Target, a Fido domain-containing protein from Bacteria candidate phyla: MIRYLTAESILVIHSEVIDATGGSHGVRDPHLLAAAANKPRATFGGRDLYPDLFIKAAVYLEAVVNYHVFVDGNKRTGIAACARFLFVNGHVLTATNKAVETFVLSVTTDKIEAAVIATWLKSHSRNAKKR

Starting design, a 77-residue minibinder: DVSEDDLSEEELAEFNEETLDKLYEAAKRGDDEEMERLLKGKKSNFMYFVRLLDWAEDDPELTKRIVRVFKEVFKRR

Co-folded model of the target and the binder:
């Protein structure tokens, strides 16, 4: 069963990211944080709107960034939340720093479709090792 | 703000899984100096930070240590 992030877990990730990398803490709109947390599990007509794991991860990244959920650090938090979602579901995001920065910029400026984002995430991820 | 300025070819060096493993073991034993040594001069530090946070998700004390060390690393820019 897919493990989803909560609004609280995304907020904690934001706090950790800001604490380490700098910037201002704060949620711009709590309803947008809740919307971002819930979007990947959305249904339409009783069917999962985002059925693929990597599409769901793409939706977390897109929502945090494009909703402007936080007063600061939306890109950093979006990357970290997306990576966390993949990780708790058995996949590790392995992209280089430059690849991630270039890609997140394109998400914000080019309105890239979720399927394209998902393809990128899959090609920059690996299955987590089992112990 | 995710921006580090544009990186040179040398600075775009591939993420090193061996370094990540060493960072995780140093963090678990509380060896802040070793973590800082491993991160000195690295340009992939944000992605190391992200990966370590994921590994520590259930461990608040380990998370605090990771954040503390990376705060110093990012400040040194």
């Amino acid at each position: 069963m897919i493990r989803y992030l909560t609004a609280e877990s995304i907020l904690v990730i934001h706090s950790e990211v800001i604490d380490a990398t700098g910037g201002s803490h704060g949620v711009r709109d709590p309803h947008l944080l809740a919307a971002a947390a819930n979007k990947p599990r959305a249904t339409f007509g009783g069917r999962d709107l985002y059925p693929d794991l990597f599409i769901k991860a793409a939706v977390y990244l897109e929502a945090v960034v494009n909703y402007h959920v936080f007063v600061d650090g939306n890109k950093r938090t979006g990357i970290a939340a997306c990576a966390r979602f993949l990780f708790v579901n058995g996949h590790v995001l392995t992209a280089t720093n430059k690849a991630v920065e270039t890609f997140v910029l394109s998400v914000t400026t080019d309105k890239i479709e979720a399927a394209v984002i998902a393809t990128w995430l899959k090609s920059h991820s690996r299955n987590a090792k089992k112990r | 703000d995710v921006s580090e300025d544009d990186l040179s070819e040398e600075e775009l060096a591939e993420f090193n899984e061996e370094t990540l493993d060493k960072l995780y073991e140093a963090a678990k034993r509380g060896d802040d100096e070793e973590m800082e040594r491993l991160l000195k001069g690295k340009k992939s530090n944000f992605m190391y930070f992200v990966r370590l946070l994921d590994w520590a998700e259930d461990d608040p004390e380990l998370t605090k240590r990771i954040v503390r060390v990376f705060k110093e690393v990012f400040k040194r820019r």

The site spanned the target's helical residues E16 to T21 and R76 to V88, the stretch from V92 to V100, and R126. The binder met it mainly with helix 3, flanked by helices 1 and 4. All structures and outcomes here were computed, not measured in experiments. Each candidate added mutations to the template, the best design up to that point.

The first candidate was D6K, at a binder loop position with no steady target contact. Its predicted binding was far worse than the template's, and no reliable binding mode emerged. The contacts did not explain why reversing this charge mattered.

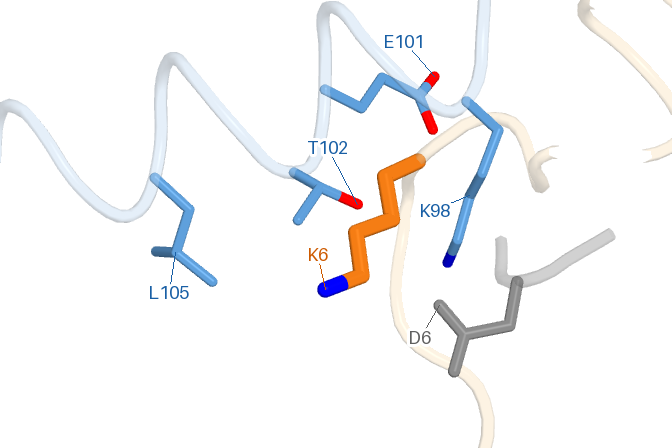
D6K overlaid on the template's pose near target K98 and E101, with the old side chain gray, the new one orange and target residues blue. Dashes in these pictures mark polar contacts in a single prediction; the text goes by what most predictions agree on, which may be fewer bonds.

Next came L12M, K43R and L53A. Binder L12 had rested on target K98, K43 had grazed N97, and L53 had packed against E16 while its backbone hydrogen-bonded to R84. The trio badly hurt predicted binding and left the docking uncertain. Shortening L53 may have removed useful packing, though no mutation was tested alone.

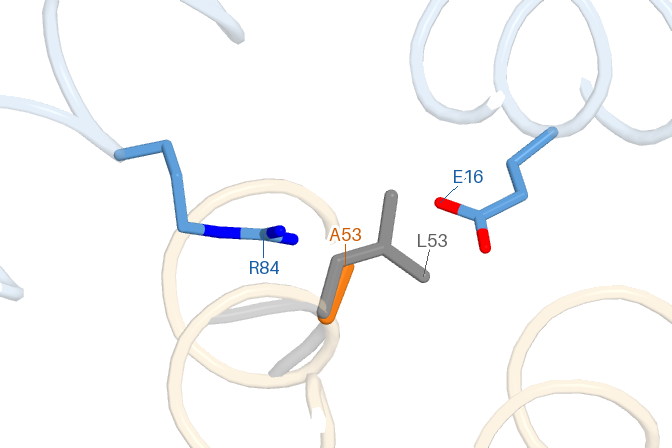
L53A overlaid on the template's pose, with target E16 and R84.

V2W enlarged a loop residue that made no lasting contact with the target. The prediction placed it far below the template. The model could not settle on a complex, for reasons the contacts did not reveal.

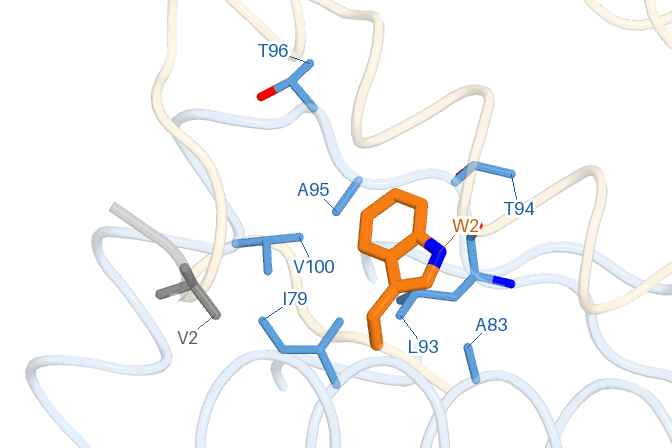
V2W overlaid on the template's pose, with target I79, L93 and V100.

D54N changed a helix 3 aspartate that packed on target R84 and F87 and formed a salt bridge with R84. Binding was predicted to be far better, and this became the template. N54 kept the packing and hydrogen-bonded to R84, while binder E14, F15 and S44 gained contacts with target T96, V92 and N97. A neutral amide probably cost less to bury beside an aromatic ring than a carboxylate did.

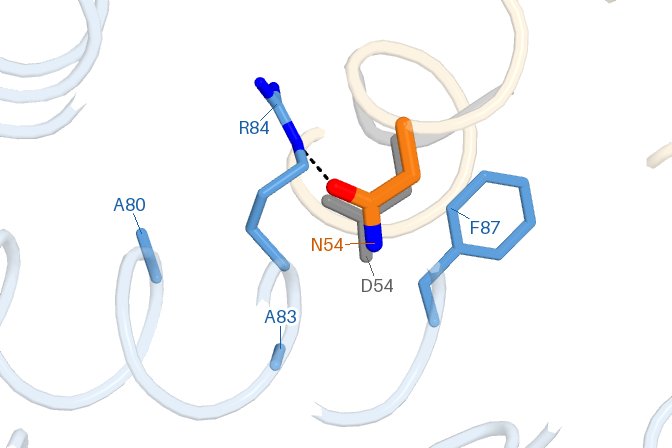
D54N with target A80, A83, R84 and F87.

S44N altered a loop serine lying against target N97. It neither helped nor hurt predicted binding and was not kept. N44 still packed there and added a hydrogen bond through its backbone, apparently too little to matter.

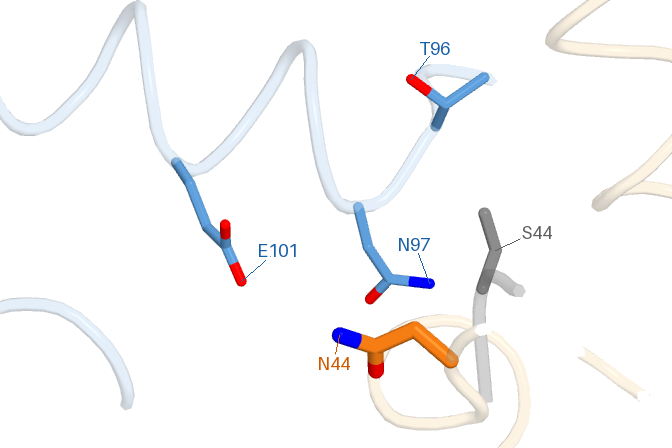
S44N with target T96, N97 and E101.

W55R replaced a helix 3 tryptophan resting on target F87. It came out about level with the template in the prediction and was left behind. R55 still packed on F87, although it approached the like-charged target R131. Arginine's long stem could plausibly stand in for the ring.

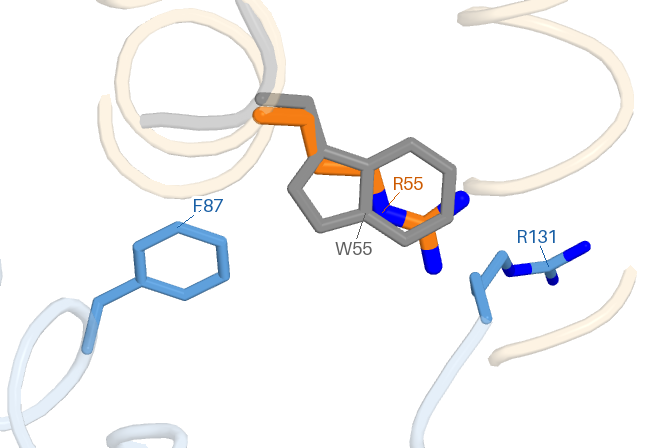
W55R with target F87 and R131.

E4W and K43Q changed two loop residues, neither in steady contact with the target. Predicted binding was on par with the template, which stayed. W4 reached target V100 and E101, while Q43 stayed unengaged. The binder shifted, and its E14 and F15 lost their contacts, perhaps canceling the gain.

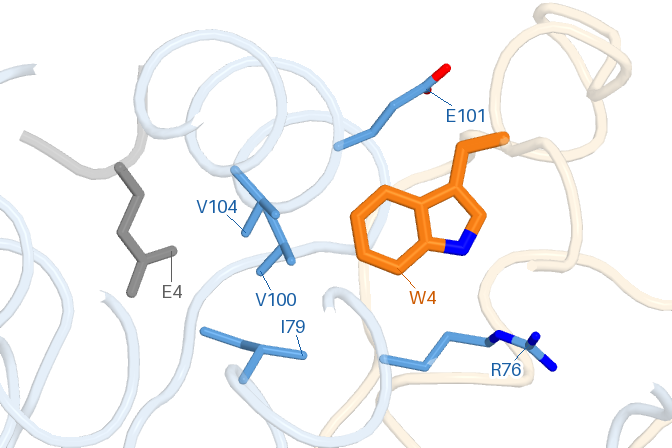
E4W with target V100 and E101, the old binder overlaid on the new pose.

F46L, R51H and F70R followed. Binder F46 had packed on target T21, R76 and I79, R51 had hydrogen-bonded to the backbone of L93 and A95, and F70 had brushed A20. Together they greatly weakened predicted binding. In a shifted pose, L46 retained only R76, H51 retained only L93, and R70 lay against A20. The shorter side chains at 46 and 51 were plausible causes.

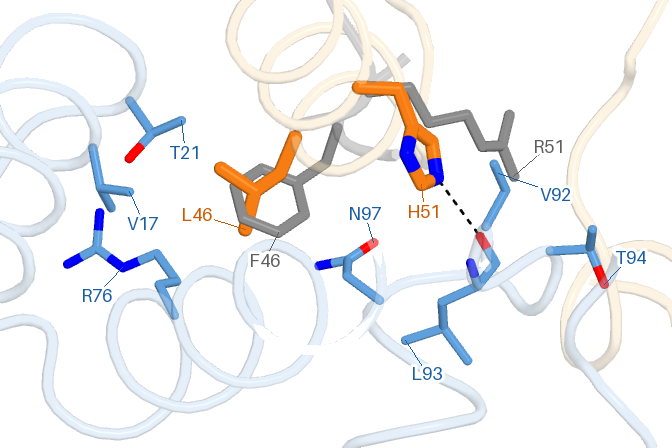
F46L and R51H with target T21, R76 and L93.

K71L changed a helix 4 lysine that only skimmed target D19 and A20. The calculation put it far below the template, with no trustworthy pose. Such slight contact did not readily account for the loss.

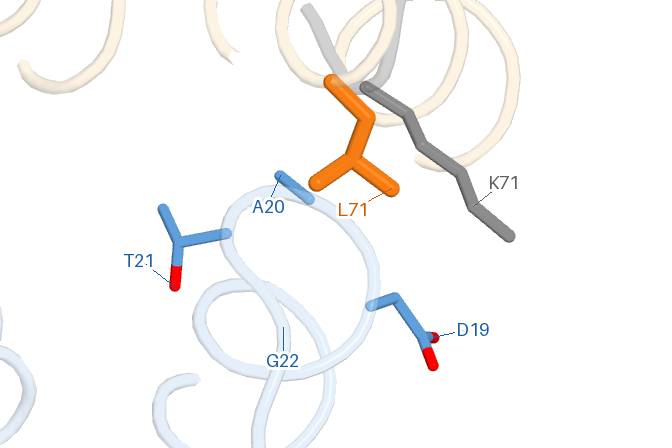
K71L overlaid on the template's pose, with target D19 and A20.

K71M gave the same lysine, at the edge of target D19 and A20, an unbranched replacement. Predicted binding was far worse, again without a dependable complex. Since both hydrophobic substitutes lost, charge may have mattered here, whether for complementing D19 or for the binder's own fold.

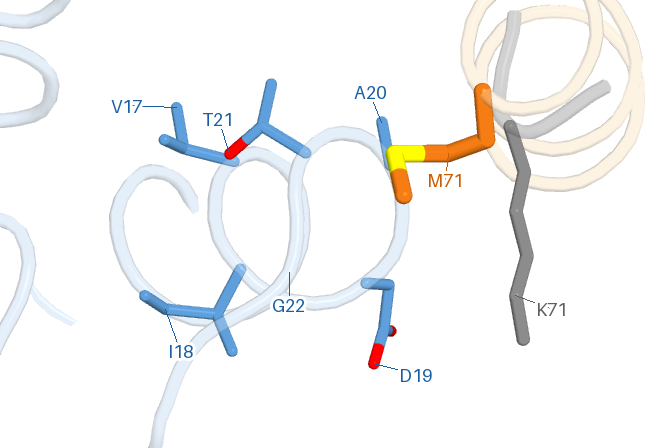
K71M overlaid on the template's pose, with target D19, A20 and T21.

The next candidate combined S44E, M47W and R51I. Binder S44 had touched target N97, M47 had packed on L93, N97 and V100, and R51 had bonded to the backbone of L93 and A95. The combination hurt predicted binding severely. E44 sat near the like-charged target E101, W47 traded N97 for I79 and A95, and I51 merely packed on V92. Repulsion, bulk or lost hydrogen bonds could each have contributed.

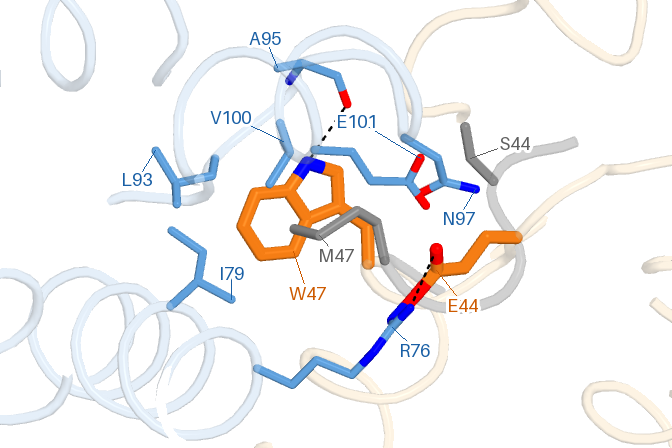
M47W and S44E with target I79, L93, N97 and E101.

R77A trimmed the binder's last residue, which lightly touched target T21. It was computed to be about level with the template and was not adopted. A77 made no steady contact, suggesting that the arginine had contributed little.

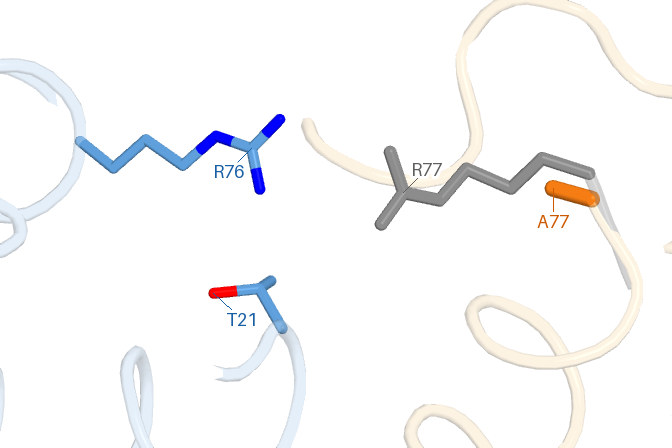
R77A with target T21 and R76.

N16M and E57Q came together. Binder N16, in helix 1, had no regular partner, while E57 packed on target R84. Predicted binding was better, and both entered the template. M16 packed on target T96, Q57 stayed against R84, and binder N54 gained a hydrogen bond to the backbone of A83, although E14 and F15 lost contacts. Either the new packing or another acid-to-amide swap beside R84 could have helped.

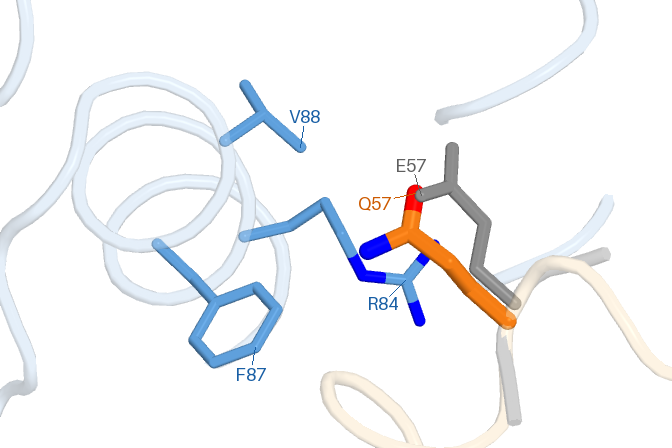
E57Q with target R84, F87 and V88.

L12S, F46Y and T63S were then combined. Binder L12 had packed on target T96, F46 on T21, R76 and I79, and T63 on E16. Predicted binding barely changed, so the template stood. Both serines gave up most or all of their contact, while Y46 exchanged I79 for V17 and hydrogen-bonded to the backbone of R76. Gains and losses may have balanced.

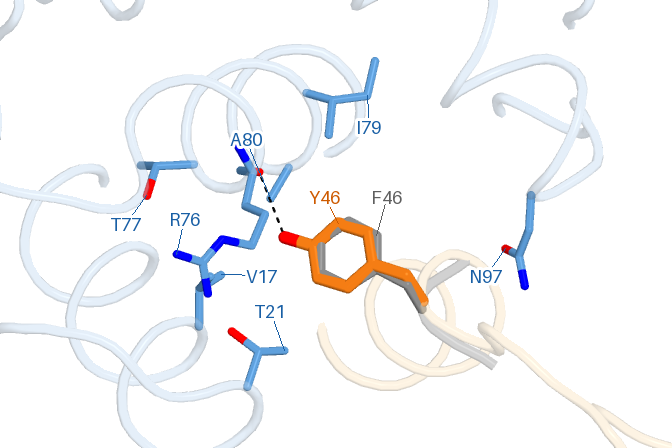
F46Y with target V17, T21, R76 and I79.

Another candidate carried A13I, S44N and E72K. Binder A13 and E72 had no stable target contacts, while S44 packed on target N97 and hydrogen-bonded to its backbone. The prediction placed it above the template, and all three were carried forward. N44 kept that bond and packed on target T96, I13 grazed T94, and K72 remained free. S44N alone had been neutral earlier, so the gain may have depended on its companions or on the changed template.

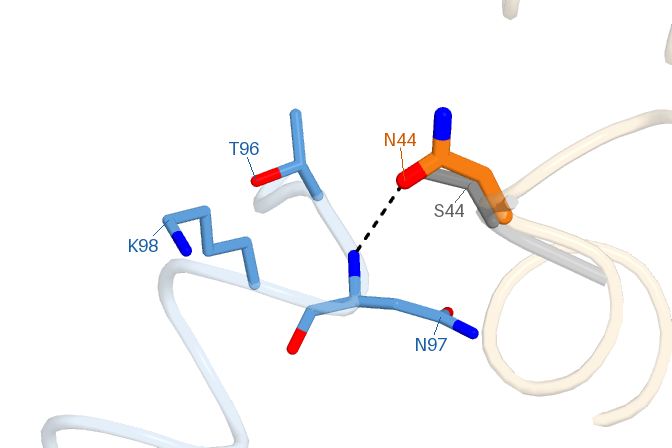
S44N with target T96, N97 and K98.

E17Y and V67N replaced the binder's salt bridge partner for target R126 and a valine packed on target E16 and D19. Predicted binding was worse than the template's. Y17 and N67 hydrogen-bonded to the backbone of target L93 and E16, respectively, and binder K43 and N44 lost their bonds to N97. The new bonds apparently did not repay the lost charge pairing and packing.

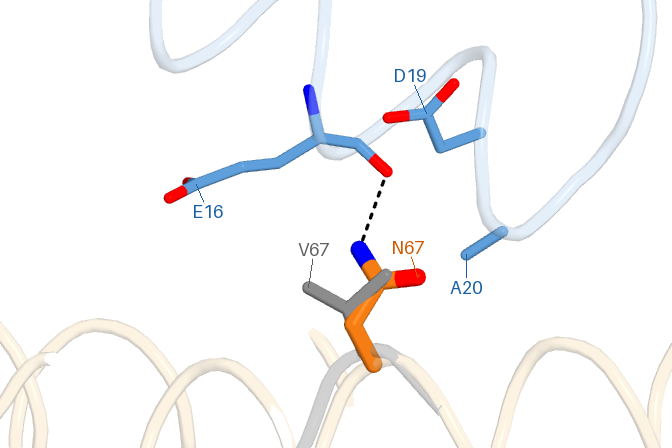
V67N with target E16, D19 and A20.

E17H and R51P changed that same glutamate, paired with target R126, and an arginine now lying on target T94 near R126. They caused a large drop in predicted binding. H17 hydrogen-bonded to R126 and binder E14 took over the salt bridge, but P51 made no steady contact and the loop again lost its bonds to target N97. Proline may have distorted helix 3, though it was not tested alone.

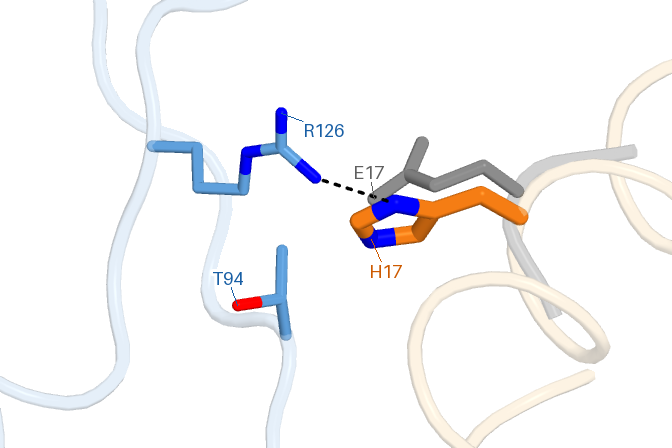
E17H with target T94 and R126.

The best design carried A13I, N16M, S44N, D54N, E57Q and E72K. It had a confidently modelled interface and was predicted to bind far better than the start.

Final design: DVSEDDLSEEELIEFMEETLDKLYEAAKRGDDEEMERLLKGKKNNFMYFVRLLNWAQDDPELTKRIVRVFKKVFKRR

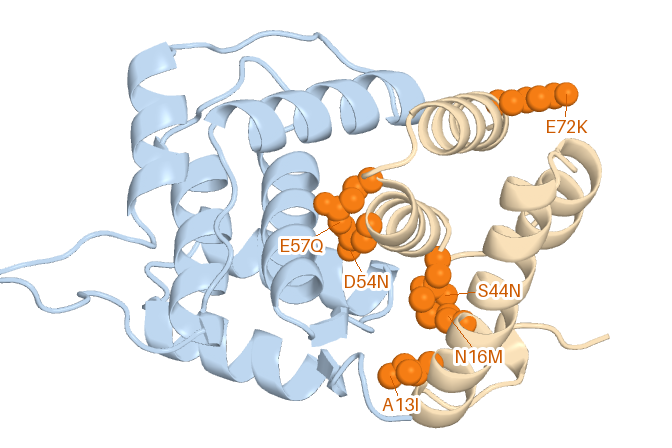
The final complex, with the target pale blue, the binder pale orange and side chains that differ from the start as orange spheres.

For this target, the predictions favored a largely hydrophobic helix 3 face: an aromatic at binder position 46 against target T21 and R76, F49 against V17 and A20, M47 against L93 and V100, V50 against A80, and L53 against E16. Binder V67 and F74 extended the packing along target E16 to T21. The clearest preference was for asparagine over aspartate at binder position 54, beside target R84 and F87. Glutamine suited position 57, while 55 accepted tryptophan or arginine.

At the other end of the site, the favored design put binder M16 and N44 against target T96, bonded its loop to N97, and paired binder E17 with target R126. Every candidate that replaced E17 or R51 lost ground, though always with other mutations present. The predictions also argued against hydrophobic replacements for binder K71, and against D6K and V2W, even though those positions hardly touched the target.